# A minibinder against a YbjN domain protein

Our starting design was a 77-residue minibinder with a three-stranded sheet and three helices. Its target was a YbjN domain-containing protein from Actinomycetes.

Target sequence: MSAVEVLRAYLVDNEIEHEEIGETSFSLTLPGEKKLQTPVRLDVGSHALGVHAFVCRNPDENHARVYRWLLERNLRMYAVSFAVDRTGDIYLEARLPLSAVEPDELDRILGSVLANADESFNAILELGFASSIRKEWEWRISRGESTRNLEAFRGWLEA

Starting binder sequence: MTLRERAIRAFRKYAKVAAVNELPLGVIAQVIRYRDDDGEVVFLQIDIPYRAAELSDEELEEVVREKVEEERRKWGQ

Computed backbone of the complex, before any changes:
Amino acid sequence: MSAVEVLRAYLVDNEIEHEEIGETSFSLTLPGEKKLQTPVRLDVGSHALGVHAFVCRNPDENHARVYRWLLERNLRMYAVSFAVDRTGDIYLEARLPLSAVEPDELDRILGSVLANADESFNAILELGFASSIRKEWEWRISRGESTRNLEAFRGWLEA
Amino acid sequence: MTLRERAIRAFRKYAKVAAVNELPLGVIAQVIRYRDDDGEVVFLQIDIPYRAAELSDEELEEVVREKVEEERRKWGQ
Repeated sequence: MSAVEVLRAYLVDNEIEHEEIGETSFSLTLPGEKKLQTPVRLDVGSHALGVHAFVCRNPDENHARVYRWLLERNLRMYAVSFAVDRTGDIYLEARLPLSAVEPDELDRILGSVLANADESFNAILELGFASSIRKEWEWRISRGESTRNLEAFRGWLEA
Repeated sequence: MTLRERAIRAFRKYAKVAAVNELPLGVIAQVIRYRDDDGEVVFLQIDIPYRAAELSDEELEEVVREKVEEERRKWGQ
């Protein structure tokens, strides 16, 4: 079976919603708890399967601290790495040799994408959007509005 | 109904939506843009501020429409 056929069968067998784009690309969205939706593009090339997952838009601030955090995290993630594109957006990236495209490895890589995107999301927001988080917190408190959407940051907001 | 849920419905009227998440200042949507000859799928990022929760659904749809059109112009669509 071709890598495209293996990937397609894997997605269908595991009931993962996806769209096929052209003959060799797939788009899908992974559900998380902290980052509710992580969009993923899968591109079957001539030598490798490319995995591209959007994590977070270009941070507002503290870029050096964000990038250091991402680089240190890269040391401990299975088969994926954080990357920053030319617009400053943050992705998780992987390339898998076509000979390794099989259900168990697809499970491991997509699981790694989901877990790492979901587990890193609040840390990236806290570092890269700190001023915006505090401004929104203060605004909601001043108006007597709910701060539930900011609960992940309450500890440092109230420190 | 949350702003995120309202935004999802509004965005679906004007774009193919890949994801909508909450950010500290609002919600962010990734909408799909197809590149021509590259065959690459690109996500356009569009923010909706939390203050938009004060808008009616009709007003929110108009805001979303304008933002989608603006992002498409930036990318030459």

Every structure and every effect on binding here was computed, and none was measured.

The binder's first strand ran along the edge of the target's sheet, making backbone hydrogen bonds to target Thr29 and Gln37. Its other two strands lay over the face of that sheet, against target Ile21, Pro39, Arg41 and Phe54. The loop after the first strand reached a helical patch formed by target Leu125, Phe129, Ser132 and Ile133.

Each round made one mutation in the best design so far, which we'll call the incumbent, and compared the two.

## The face of the sheet

We began with D47W, on the binder's third strand, where Asp47 formed a salt bridge with target Arg57. Introduced into this binder, the mutation was a predicted setback for binding. The variant had no reliable docked arrangement, so we had no new contacts to inspect. Tryptophan can stack against arginine, but here it was probably a poor substitute for a compact negative charge.

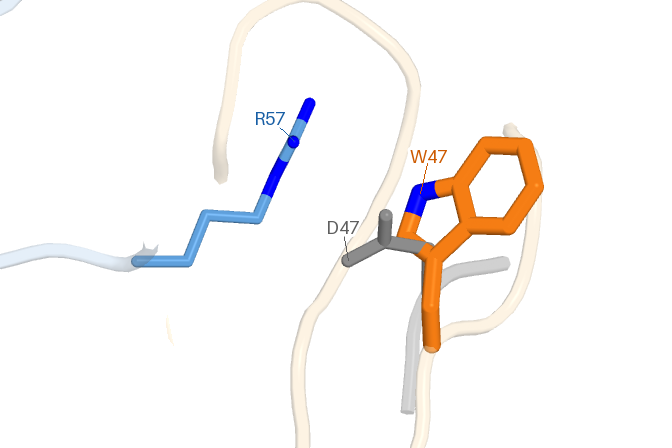
D47W beside target Arg57, with the old side chain in gray, the new one in orange and target residues in blue, as in all the close-ups. Only one of the repeated predictions is pictured each time, with dashes for its possible hydrogen bonds; only those that persist from model to model count as bonds in the text.

Round two was Q30R, on the second strand. Binder Gln30 rested against target Pro39 and Phe54. With this mutation, the complex was expected to be much less stable, and the binder could not be placed with confidence. A long, charged side chain may have been hard to accommodate over that nonpolar surface.

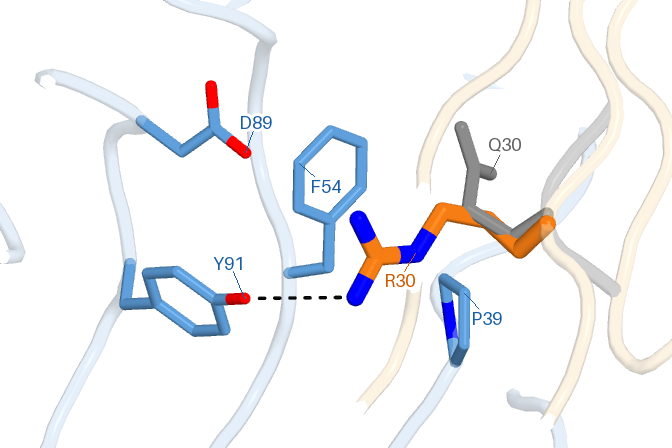
Q30R with target Pro39, Phe54, Asp89 and Tyr91.

## The edge strand and its approach

Next came A19G, in the first strand, where binder Ala19 touched target Gln37 and Pro39. Upon this mutation, the complex was predicted to form far less readily. No dependable binding geometry emerged. Glycine removes the methyl group and loosens the backbone, and either could have unsettled the strand.

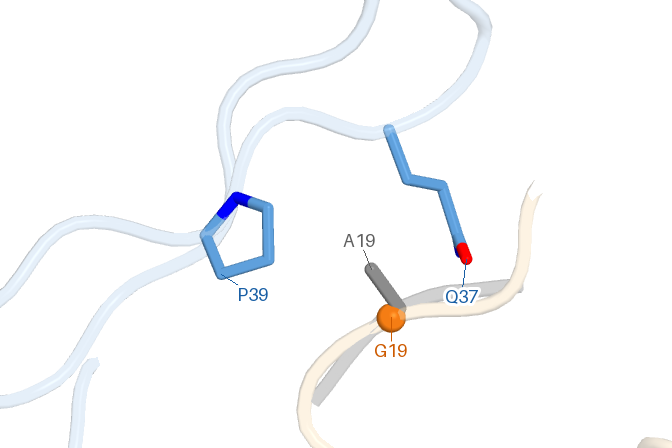
A19G with target Gln37 and Pro39.

K16H lay in the loop just before that strand. Binder Lys16 leaned on target Glu19 and formed a salt bridge with it. Introducing histidine was computed to lower binding sharply, and the binder's position became uncertain. Histidine is shorter and mostly uncharged at neutral pH, so it presumably could not keep the ion pair.

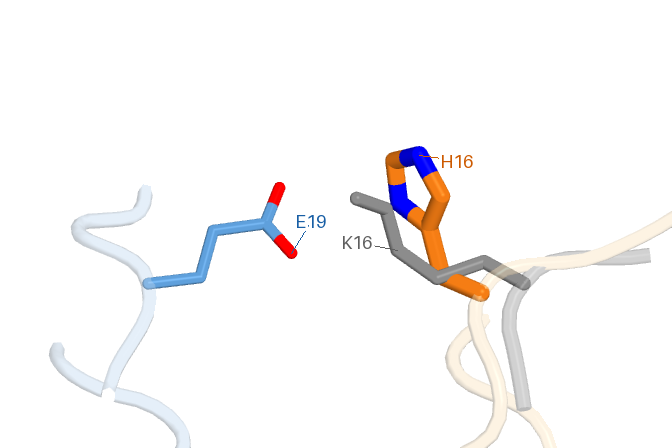
K16H beside target Glu19.

Round five tried A18G. Binder Ala18 hydrogen-bonded to target Thr29 through its backbone. So, the variant versus the incumbent: the variant was predicted to bind more weakly. It had no trustworthy pose. Glycine can make the same backbone bond, so the likely cost was flexibility in a strand that needed to stay extended.

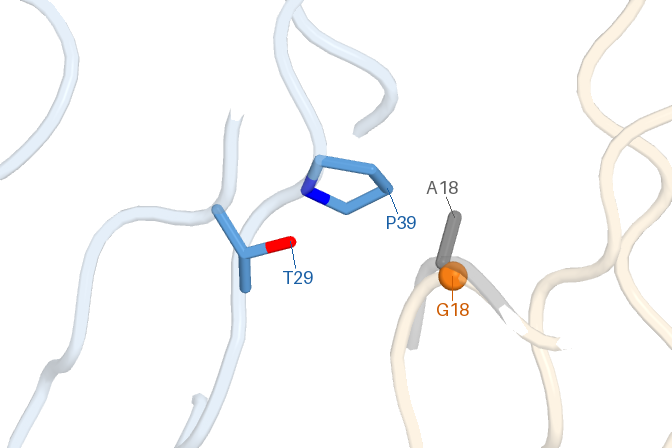
A18G with target Thr29 and Pro39.

Then came V20A, at a binder residue whose backbone bonded to target Gln37. In this binder, the mutation was a large setback for predicted binding, and the docking was left unresolved. Valine's branched side chain favors strand geometry, so it may have been supporting the binder's own fold. The starting design remained the incumbent.

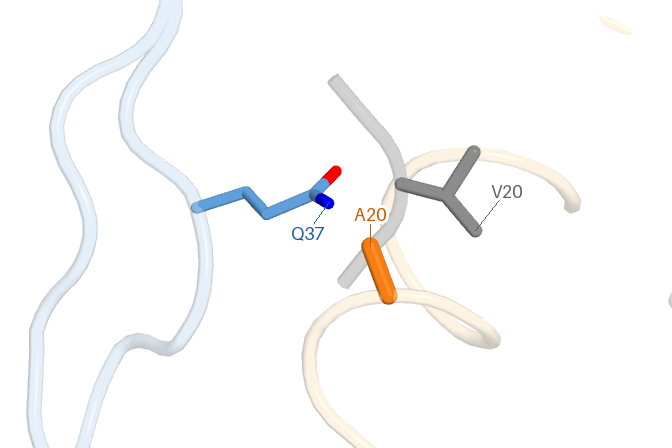
V20A beside target Gln37.

## Around the helical patch

L25K took us to the loop after the first strand, where binder Leu25 touched target Ser132. Once the binder acquired this mutation, the modelled complex was much more stable. Lys25 kept the Ser132 contact and added a salt bridge with target Asp60. Nearby, binder Leu23 came against target Phe121, while binder Lys16 lost its packing on target Glu19. The new charge pair may have helped, as may lysine's longer, unbranched chain. This variant became the incumbent.

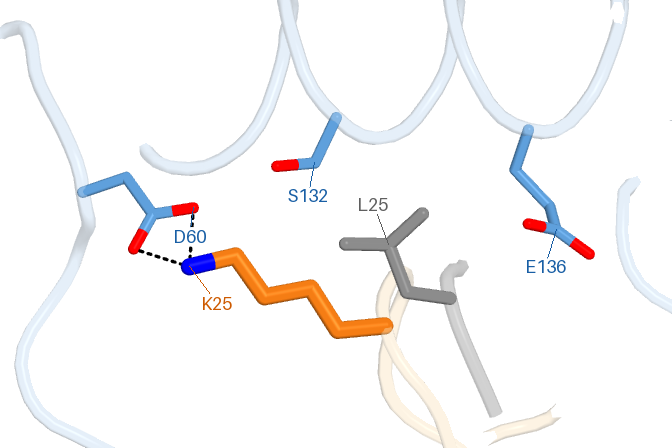
L25K with target Asp60, Ser132 and Glu136.

Round eight was E22D, in the first strand. In the incumbent, binder Glu22 hydrogen-bonded to target Asn149. With the shorter acid, the complex was predicted to form more readily. Asp22 itself held no lasting contact with the target, but the binder shifted. Its Pro24 traded target Phe129 for Leu150 and Phe153, its Ala18 settled onto target Pro39, and its Arg4 let go of target Leu36 and Gln37. The gain probably came from this reseating, and E22D was carried forward.

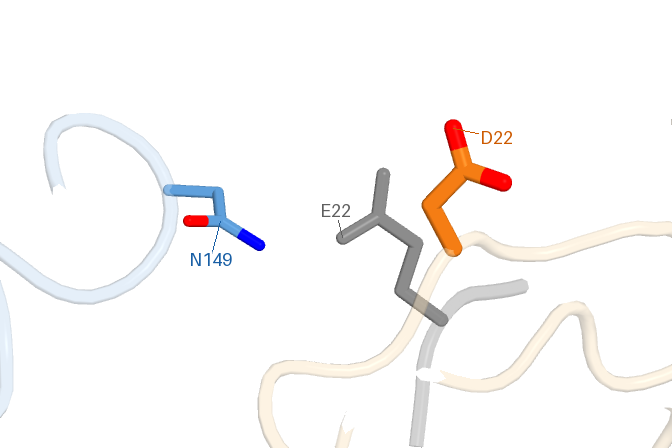
E22D beside target Asn149.

## Between Arg57 and the helices

Q45E was on the third strand, where binder Gln45 lay against target Phe54 and Arg57. Introducing it was expected to lower binding greatly, and no convincing pose was found. Glutamate has nearly the same shape as glutamine, which suggested that the trouble was a charge beside the phenyl ring, or the loss of the amide's hydrogen-bond donor.

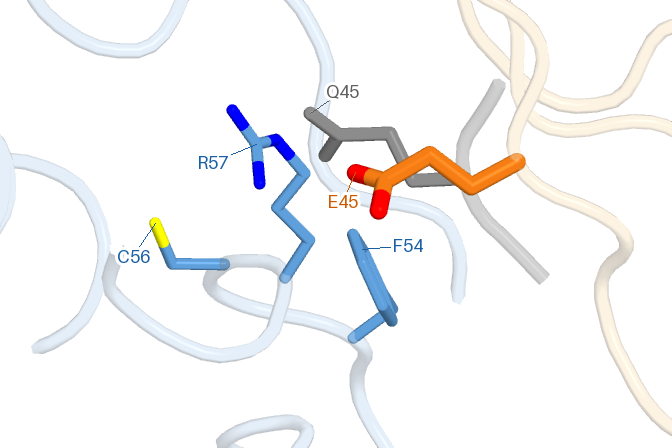
Q45E with target Phe54, Cys56 and Arg57.

Round ten brought K25M. By now binder Lys25 packed against target Phe129 and Ser132 and sat close to the like charge of target Arg57. Set against the incumbent, the variant was predicted to bind more tightly. Met25 spread across target Leu125, Phe129, Ser132 and Ile133. Methionine is flexible and unbranched like lysine, but uncharged, so it probably relieved the repulsion while covering more nonpolar surface. The new incumbent carried Asp22 and Met25.

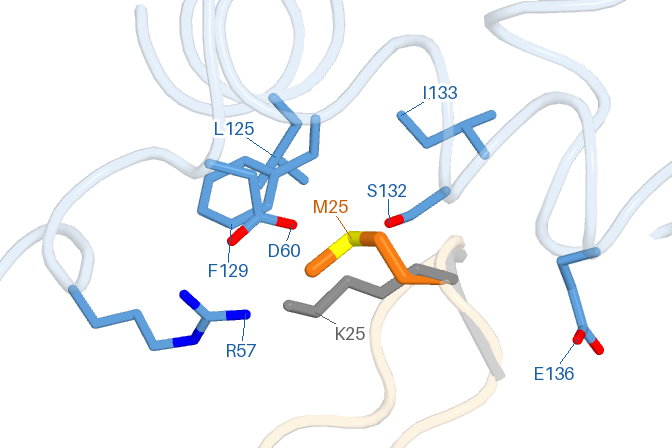
K25M with target Arg57, Asp60, Leu125, Phe129, Ser132, Ile133 and Glu136.

Q45E was then tried on this background, with binder Gln45 still against target Phe54 and Arg57. The mutation was again a major predicted setback for binding. This time we could see the contacts: Glu45 kept both neighbors and even formed a salt bridge with Arg57. Contacts alone did not explain the loss, though stripping water from a carboxylate may have cost more than the bridge returned.

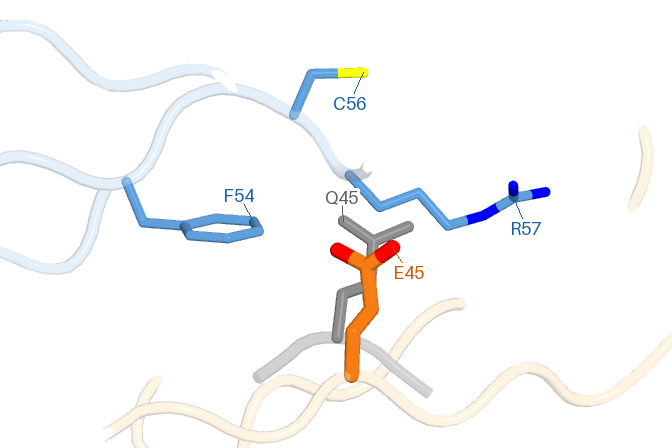
Q45E on the Met25 background, with target Phe54, Cys56 and Arg57.

M25Y replaced the binder methionine lying across target Leu125, Phe129, Ser132 and Ile133. With tyrosine there, the complex was computed to be far less stable. Tyr25 hydrogen-bonded to target Arg57 and touched Phe129, Ser132 and Glu136, but missed Leu125 and Ile133. Despite some new contacts elsewhere, binder Ala18 and Val31 came away from the target's sheet. The rigid ring apparently could not follow methionine's path.

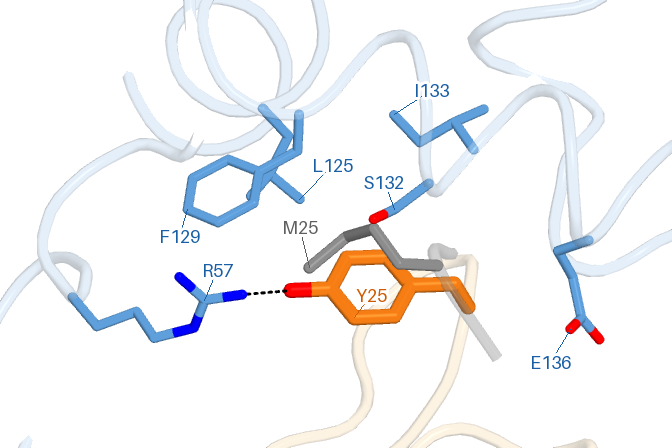
M25Y with target Arg57, Leu125, Phe129, Ser132, Ile133 and Glu136.

## The rim and center of the interface

Round thirteen was K16P, at the binder lysine that paired with target Glu19. Upon this mutation, the modelled complex formed much less readily. Pro16 had no steady hold on the target, and the binder moved. Its Met25 lost target Ser132 and Ile133, and its Arg35 approached the like charge of target Arg41. As with histidine, the missing positive charge was a likely cause, perhaps compounded by proline's constrained backbone.

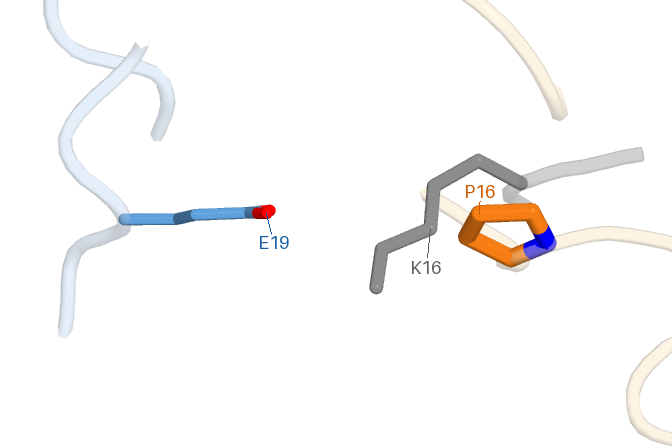
K16P beside target Glu19.

Q45L put a nonpolar side chain where binder Gln45 met target Phe54 and Arg57. Introducing leucine was predicted to reduce binding steeply, and the binder found no well-defined position. Leucine might have suited the phenyl ring, but its branched, nonpolar tip was probably a poor neighbor for the arginine.

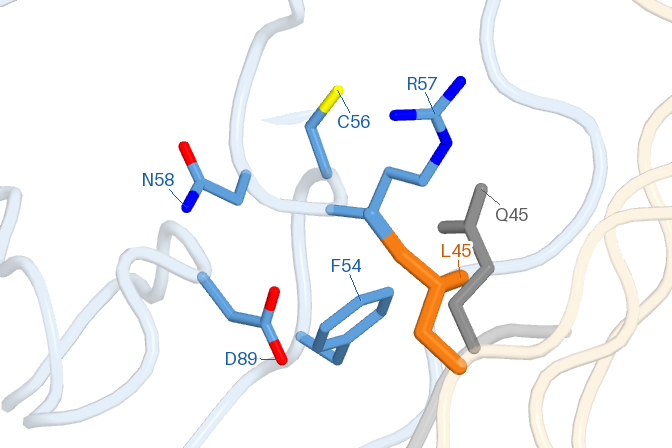
Q45L with target Phe54, Cys56, Arg57, Asn58 and Asp89.

Y50F was in the binder's second helix, where Tyr50 now only grazed target Glu136, Arg140 and Asn149. So, this variant versus the incumbent: the variant was expected to bind more weakly. Phe50 brushed the same residues, leaving no clear explanation in the contacts. The hydroxyl may simply have suited those polar surroundings.

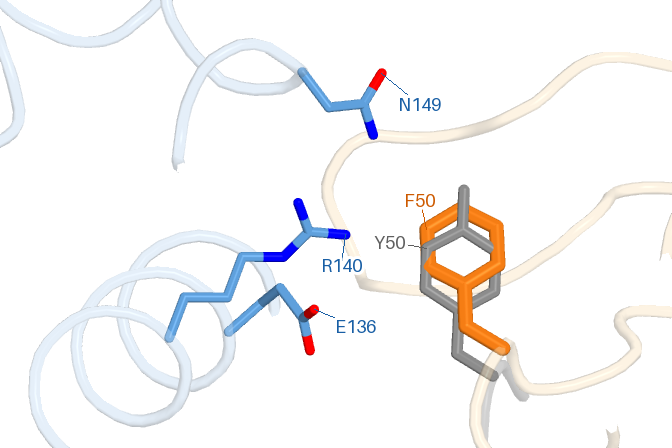
Y50F with target Glu136, Arg140 and Asn149.

Round sixteen tried Q45D, shortening and charging the binder side chain that touched target Phe54 and Arg57. Introduced into the incumbent, it was a severe setback for predicted binding. Asp45 kept those contacts but lay near the negative charge of target Asp89. Other contacts were reshuffled, with binder Met25 losing target Ile133. Repulsion may have contributed, and taken with glutamate and leucine, the result suggested a site suited to a polar, neutral side chain.

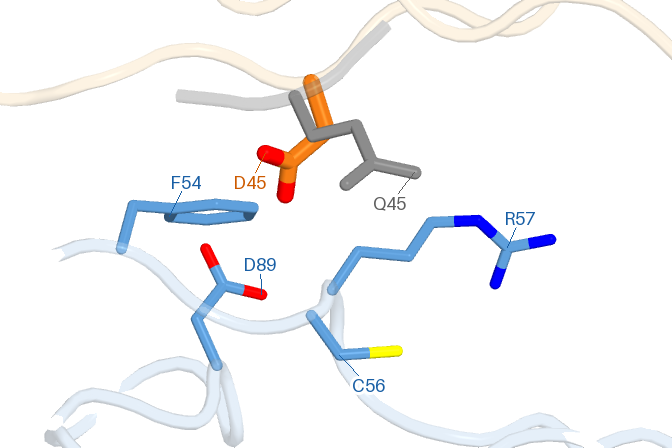
Q45D with target Phe54, Cys56, Arg57 and Asp89.

L23T lay in the first strand, where binder Leu23 packed against target Phe121. Given this mutation, the complex was predicted to be much less stable. Thr23 scarcely reached the ring. Binder Val31 also lost target Pro39 and Phe54, which binder Gln30 touched instead. Threonine was probably too short and too polar to replace leucine against an aromatic partner.

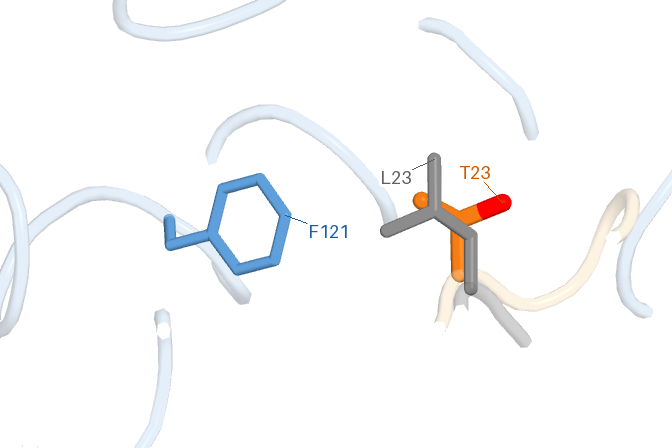
L23T beside target Phe121.

M25L restored the binder's original residue in place of the methionine spanning target Leu125, Phe129, Ser132 and Ile133. Upon this reversal, the complex was computed to form far less readily. Leu25 touched only Phe129 and Ser132. Farther off, binder Glu54 gained a salt bridge with target Arg143, while binder Trp75 lost its backbone hydrogen bond to target Arg86. Leucine is also hydrophobic, so the difference probably lay in methionine's reach and flexibility.

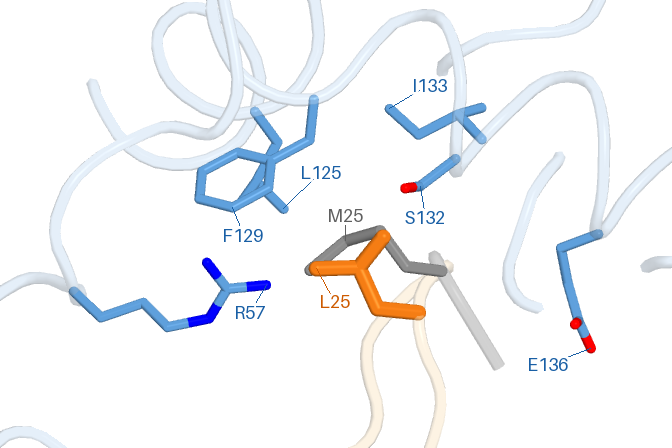
M25L with target Arg57, Leu125, Phe129, Ser132, Ile133 and Glu136.

F43Y added a hydroxyl on the third strand. Binder Phe43 nestled among target Pro39, Val40, Arg41, Phe54 and Tyr91, with a backbone hydrogen bond to Tyr91. Introducing tyrosine was predicted to lower binding substantially. Tyr43 kept only Pro39 and Phe54, and the binder's Trp75 lost its bond to target Arg86. The pocket seemed to have no room for the extra polar group.

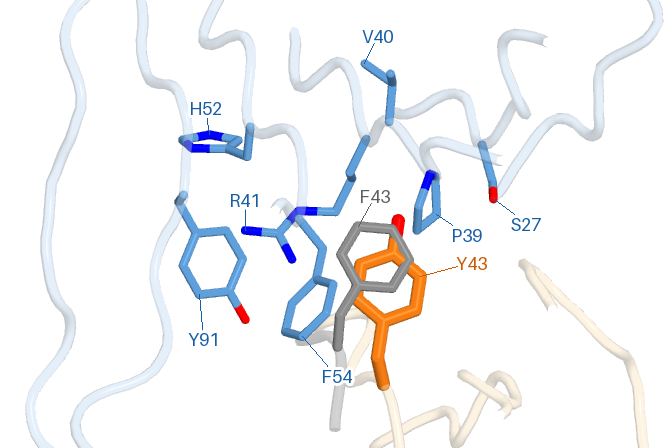
F43Y with target Ser27, Pro39, Val40, Arg41, His52, Phe54 and Tyr91.

## What this target wants

The best design was the incumbent from round ten, which differed from the start by E22D+L25M. It was predicted to bind much better than the starting design, with a confidently modelled interface.

Final binder sequence: MTLRERAIRAFRKYAKVAAVNDLPMGVIAQVIRYRDDDGEVVFLQIDIPYRAAELSDEELEEVVREKVEEERRKWGQ

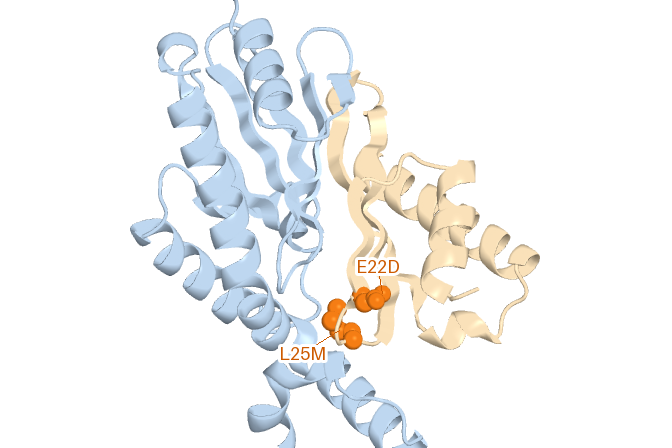
The whole final complex, with the target in pale blue, the binder in pale orange and the side chains that differ from the start as orange spheres.

The predictions favored a firm edge strand at binder positions 18 to 21, hydrogen-bonded to target Thr29, Leu36 and Gln37. Glycine at 18 or 19 and alanine at 20 all weakened predicted binding. At binder position 22, aspartate was preferred to glutamate, apparently for how it let the binder sit.

On the helical patch, they favored nonpolar side chains with enough reach: binder Leu23 against target Phe121, Pro24 against Leu125, Ile133 and Phe153, and Met25 across the patch. At position 25, long, unbranched chains did best, with neutral methionine ahead of lysine, while leucine and tyrosine fared poorly.

Over the sheet, they favored phenylalanine at binder position 43 and neutral glutamine at 30 and 45. Around the rim, they favored binder Lys16 opposite target Glu19, binder Asp47 opposite target Arg57, and tyrosine at binder position 50. Binder Val31, Arg33, Glu40, Val41 and Trp75 also touched the target in the final model, but were never varied.

The things to avoid, by these predictions, were a loosened edge strand, a hydroxyl at 43, arginine at 30, an acid or leucine at 45, and the loss of the charges at 16 and 47.